User: Where its helices run into loops, this DUF1476 domain-containing protein mixes greasy side chains, small polar ones and exposed backbone. How can a nanobody cover such a surface without leaving polar groups unpaired?

The target is: MAGRAIDGRCPDVSGACGAVLSEMTTFDDREKAFEAKFVLDQEQEFKAIARRNRMLGLWAAEKMGLSSESADQYAAAVVRADFEQPGDEDVFRKVAGDFKASGLSVSEGEIRSKIDELASIAREGIRAGE

The starting nanobody is: QVQLVESGGGSAQPGGSLRLSCAVSGSISSIDVMGWFRQAPGKQRELVARISRDGRTKNYADSVKGRFTISRDNGWNTVYLQSNSLKPEDSAVYYCNVLRYIPRTGTFEMYWGQGTQVTVSS

The predicted pose of the binder on its target:
Amino acid sequence: MAGRAIDGRCPDVSGACGAVLSEMTTFDDREKAFEAKFVLDQEQEFKAIARRNRMLGLWAAEKMGLSSESADQYAAAVVRADFEQPGDEDVFRKVAGDFKASGLSVSEGEIRSKIDELASIAREGIRAGE
Amino acid sequence: QVQLVESGGGSAQPGGSLRLSCAVSGSISSIDVMGWFRQAPGKQRELVARISRDGRTKNYADSVKGRFTISRDNGWNTVYLQSNSLKPEDSAVYYCNVLRYIPRTGTFEMYWGQGTQVTVSS
């Protein structure tokens, strides 16, 4: 897709604007170009969300004290829960409800903070090719 | 038909120790986690310590770290809480708890003992 920048002033790239040339504009400062790959395509974003949810499930299973086998099964269930409805709210509600069902008091803030932390880790892993 | 029987509660002086035991009996085919919760008057029940079935994971409330140790016997369905350096704020009813995760339904089952009183004089 293009979309170039006529305004030129933002010859940016590819929408950032074209590629080989990149490249792009020499002085536009490329921090834009170097950080351009914090933007993930749709397939990468889907993978990042699944990875985040698996890590979240493993974190929650550890807090609940589950054995390794049960922890893996629980993490898979957390990944599946997000597929049923878009957004992060479903995965938050599942984890929060499961903490309560297991007798733990883990605050909403701690859960949401962990979701954000793991989202960053997952996106970076996908960006790095891993 | 699961029964949890606590023992070892009682009175202690500050700085003293008590060892709580919980024996689990009945037909429960898989236990994921065993542990202890406590409830003081006017307060919510809080986790004290838990141990995974394979013994590899142990968790403690911050208020008891370094003073309490959870363990279990090698084979069988008994969990212990060694409670050292007791303080008056440790006074509470202590409940044994067993947790089972059921992957097929994604649910948890919890079983509770009837509780044993621990009182530390002030």

Advisor: Substitutions can probe that, though every structure and binding effect here is predicted and no binder has been made or measured. Numbering is sequential along each chain, with no antibody scheme.

At the start, the binder's CDR1 lies against target G65, L66 and S70. Its R50, in CDR2, hydrogen-bonds to the backbone of target M64, and its CDR3 spreads over target M64, L66, Q73, Y74, D98 and S102. Each candidate is compared with the template, the best design so far.

User: What does R104S in CDR3 do?

Advisor: It ranks about the same, so the template stays. Neither arginine nor serine keeps up contact with the target, which may be why the charge makes little difference.

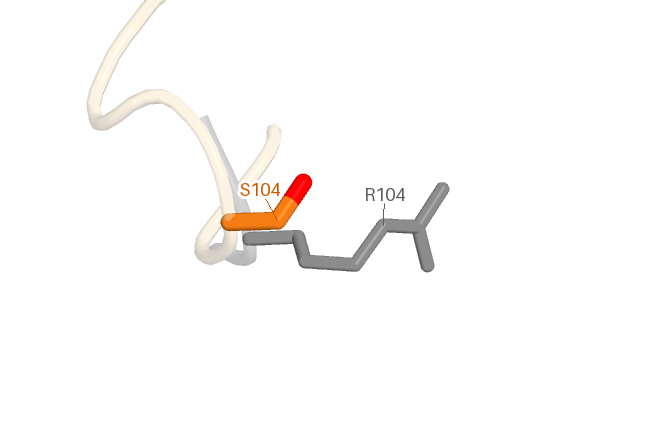
R104S, with no target residue near enough to draw; close-ups show old side chains in gray, new ones in orange and target residues in blue. Dashes in these pictures mark polar contacts in a single prediction; the text goes by what most predictions agree on, which may be fewer bonds.

User: And T57I in CDR2?

Advisor: This candidate ranks far higher and becomes the template. Threonine only grazes target E62 and G65, whereas isoleucine rests against E62 and S67. Binder D54 also gains hydrogen bonds to target S67 and S68, and binder N59 to the E62 backbone. The larger nonpolar side chain probably helps seat the whole loop.

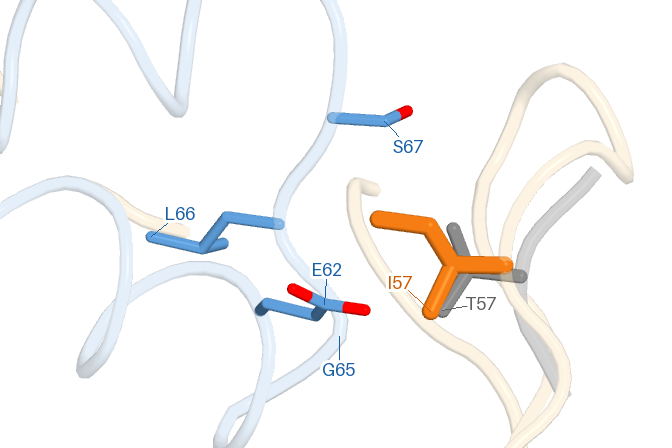
T57I beside target E62, G65, L66 and S67.

User: How does D32Y in CDR1 fare?

Advisor: Far worse, and it is dropped. Aspartate lies against target L66 and hydrogen-bonds to S70. With tyrosine, the binder cannot be placed reliably, so the new contacts are unknown. A bulky ring may be a poor substitute for a compact hydrogen-bond acceptor.

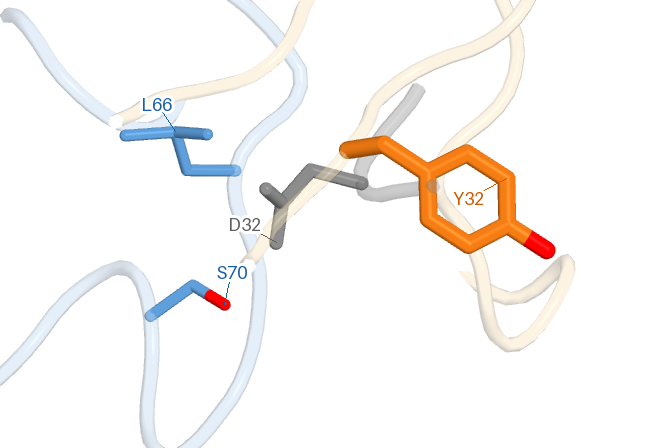
D32Y with target L66 and S70.

User: What about L99F in CDR3?

Advisor: It ranks far lower, so leucine stays. Leucine touches target S102, but the phenylalanine candidate has no dependable binding geometry. The ring may not fit among its present neighbours.

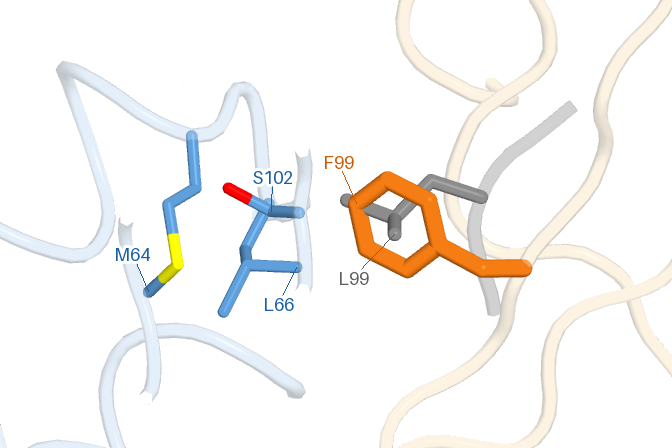
L99F near target M64, L66 and S102.

User: Suppose R50W and L99P come together?

Advisor: The pair ranks far worse and is discarded. In the template, R50 contacts target M64 and hydrogen-bonds to its backbone, while L99 meets S102. The candidate's placement is uncertain. Tryptophan could disrupt that bond and proline could distort CDR3, but their effects cannot be separated.

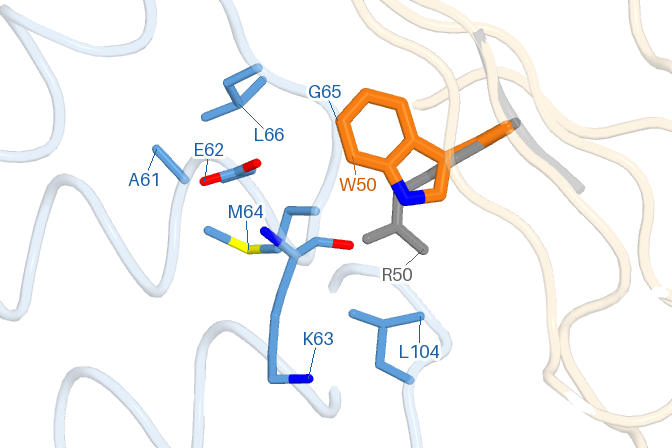
R50W, with the variant laid onto the earlier design's pose, among target A61, E62, K63, M64, G65, L66 and L104.

User: What happens with L99F and M110N, both in CDR3?

Advisor: Together they rank better, and both enter the template. Where leucine reached only target S102, F99 meets M64, A101 and S102. M110 lay against target S102 and G103, whereas N110 hydrogen-bonds to the A101 backbone.

In the other loops, binder D32 gains bonds to the side chain and backbone of target S67, and binder S52 settles against G65. Binder D54 loses its bonds to S67 and S68, and V33 leaves target L66.

Since L99F alone ranks far lower, the ring's value depends on position 110. The smaller asparagine may make room while anchoring the loop, though M110N is not assessed alone.

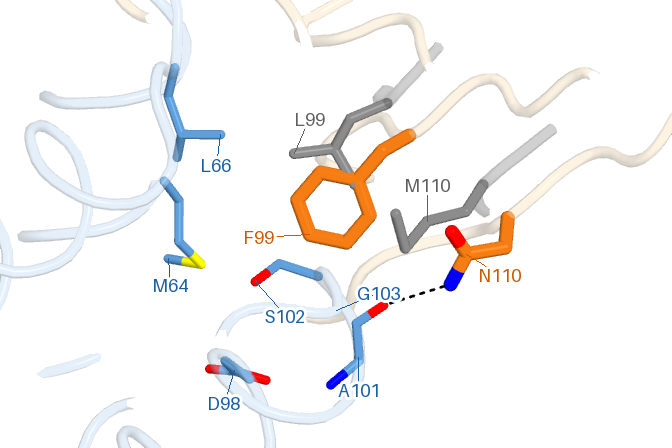
L99F and M110N with target M64, L66, D98, A101, S102 and G103.

User: Does M34L in CDR1 matter?

Advisor: The ranking is essentially unchanged, and methionine is kept. Neither residue engages the target consistently, so this exchange of similar nonpolar side chains seems tolerated.

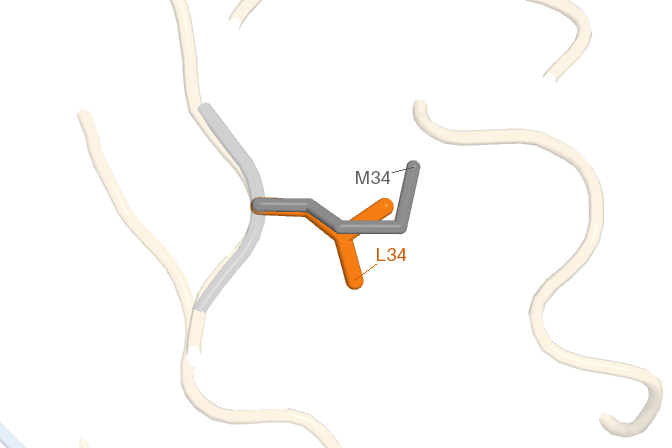
M34L, with no target residue in drawing range.

User: How about F99R?

Advisor: It ranks far below the template and is set aside. Arginine touches target S102 and hydrogen-bonds to it and to the A101 backbone, but gives up the ring's packing against M64 and A101. Binder N110 loses its own bond to A101, while R50 gains contact with M64. The new polar bonds apparently do not repay these losses.

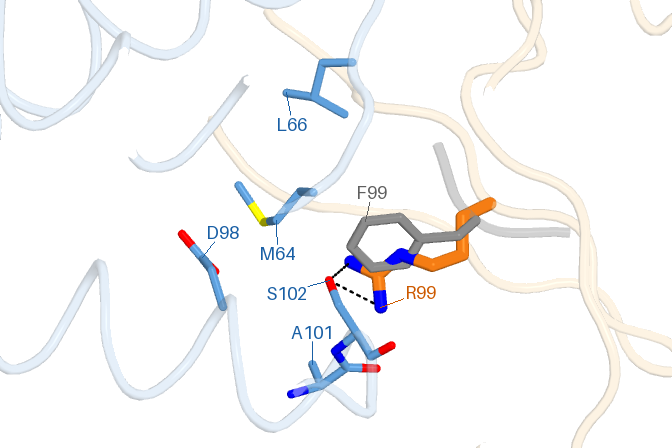
F99R facing target M64, L66, D98, A101 and S102.

User: Where does N59Q in CDR2 land?

Advisor: Much lower, so asparagine remains. In the template, N59 leans on target L104, whereas glutamine hydrogen-bonds to the backbone of E62 and K63. Binder Y101 picks up target L66, but D32 loses its bonds to S67 and S52 leaves G65. The longer side chain may secure its own bonds by shifting the binder away from others.

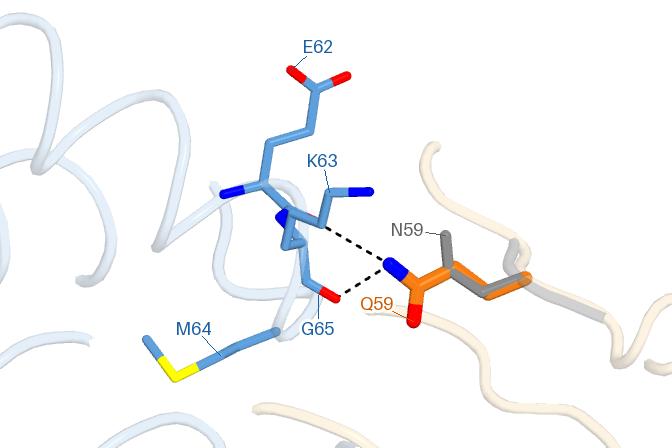
N59Q, with the old binder laid onto the new pose, beside target E62, K63, M64 and G65.

User: And F99L with F108R in CDR3?

Advisor: That candidate ranks far worse, and neither substitution is kept. The template's F99 covers target M64, A101 and S102, and its F108 covers M64, L66, Y74 and D98. Without the rings, no trustworthy arrangement emerges. Putting a charge on this largely greasy patch is plausibly costly, but either change could contribute.

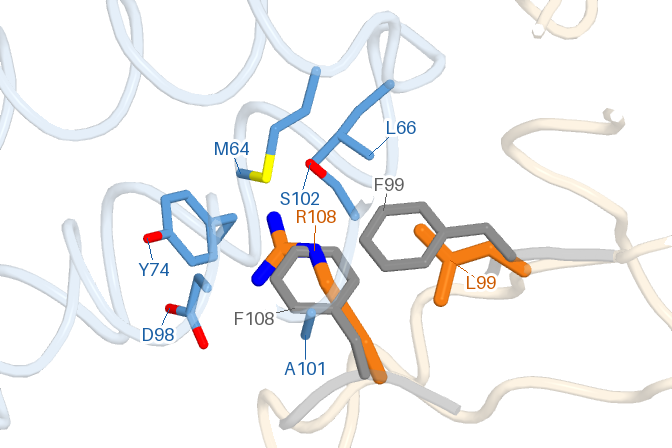
F108R and F99L, with the variant laid onto the earlier design's pose, near target M64, L66, Y74, D98, A101 and S102.

User: What comes of D32G?

Advisor: The ranking falls a long way, so aspartate stays. D32 touches target L66 and hydrogen-bonds to S67 and S70, while glycine holds no lasting contact. Binder V33 and D54 regain their earlier partners, but R50 and N59 lose target L104, and S52 loses G65. With tyrosine also ranking far lower, the compact carboxylate itself seems to matter.

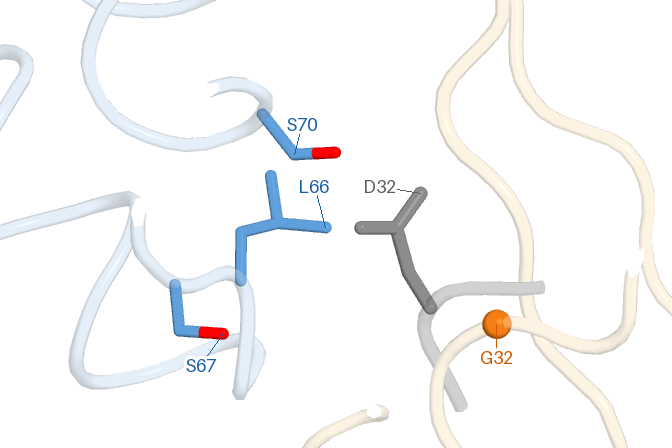
D32G next to target L66, S67 and S70.

User: What is the result of I102N in CDR3?

Advisor: It ranks higher and is carried into the template. Neither residue makes sustained contact with the target, and binder Y101 loses its touch on target S70, so the contacts do not explain the gain. A polar residue may simply suit an exposed position.

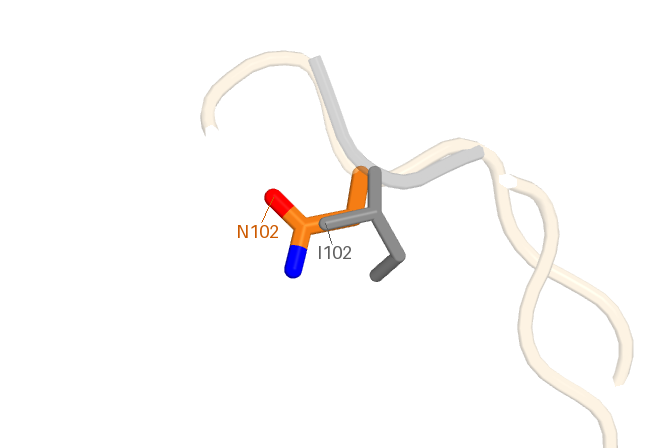
I102N, with no target residue close enough to show.

User: How does F99W compare?

Advisor: It ranks far worse, leaving phenylalanine in place. Tryptophan keeps target S102 but loses M64 and A101. Binder R50 gains contact with M64, yet N110's bond to A101, D32's bond to the S67 backbone and binder R56's salt bridge with target E62 all disappear. The larger ring probably cannot sit in the same space.

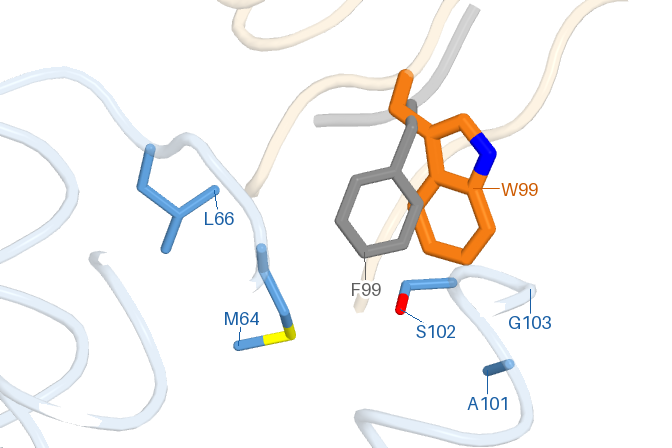
F99W with target M64, L66, A101, S102 and G103.

User: What about V33A in CDR1 with S52Q in CDR2?

Advisor: These rank far lower and are not adopted. Both original residues rest on target G65. Alanine merely brushes it, while glutamine keeps that contact, reaches L66 and bonds to the L66 backbone. Binder L47 gains target L104, and Y101 gains L66 and S70. However, binder R50 loses L104, I57 loses G65 and R56 loses its salt bridge. The fit around G65 seems disturbed, though neither substitution can be singled out.

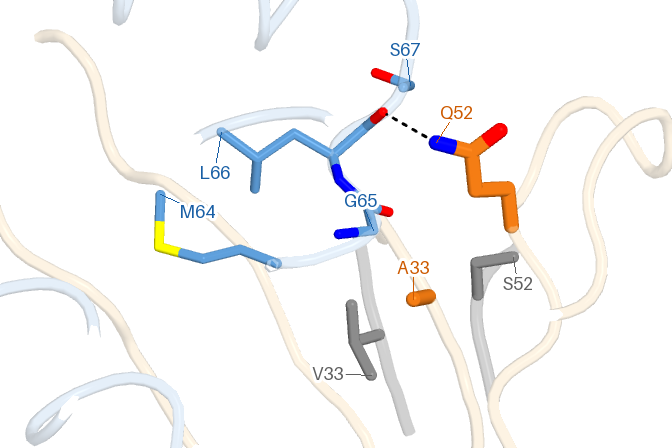
S52Q and V33A around target M64, G65, L66 and S67.

User: And S52T?

Advisor: It ranks much worse, so serine is retained. Threonine still touches target G65, but binder I57 loses contact there and the R56 salt bridge with target E62 is gone. Even an added methyl group may be enough to displace CDR2.

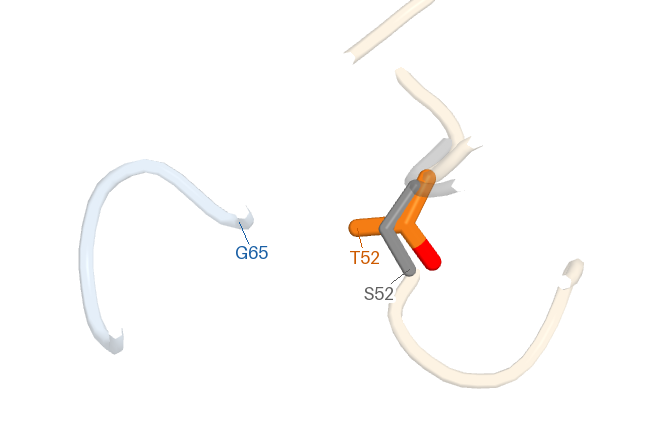
S52T against target G65.

User: Which design is best overall, and what does this target want?

Advisor: The best carries T57I, L99F, I102N and M110N. It ranks far above the start, with a confidently predicted interface.

Its sequence is: QVQLVESGGGSAQPGGSLRLSCAVSGSISSIDVMGWFRQAPGKQRELVARISRDGRIKNYADSVKGRFTISRDNGWNTVYLQSNSLKPEDSAVYYCNVFRYNPRTGTFENYWGQGTQVTVSS

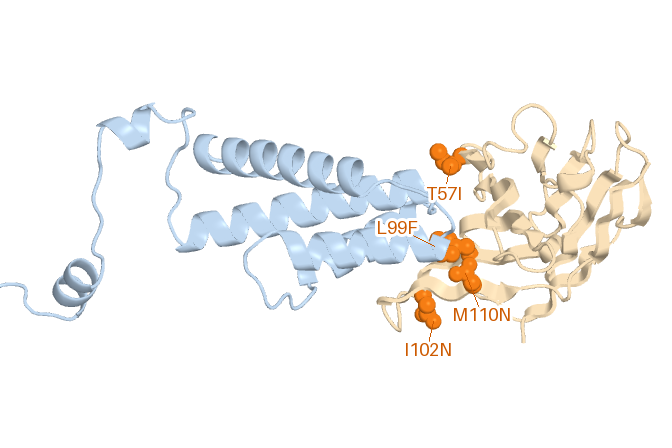
The final complex, with the target in pale blue, the binder in pale orange and side chains that differ from the start as orange spheres.

The predictions favor a close fit around the target's M64 to S67 stretch. On the binder, that means aspartate at 32 for target S67 and S70, and a small serine at 52 joining V33 and a nonpolar I57 against G65. Binder R50 bonds to the backbone of target M64 and S102, R56 pairs with E62, and a short N59 lies beside L104.

In CDR3, they favor phenylalanine at 99, provided asparagine at 110 is there to bond to the target's A101 backbone. Binder F108 covers target M64, L66 and Y74, with Y101 against Q73 and Y74. Away from the interface, asparagine is preferred to isoleucine at 102, while the substitutions at 34 and 104 make little difference.

They disfavor extra bulk at binder positions 52 and 59, tyrosine or glycine at 32, and arginine or tryptophan at 99. A new hydrogen bond is not expected to strengthen binding here when it costs existing packing and polar contacts.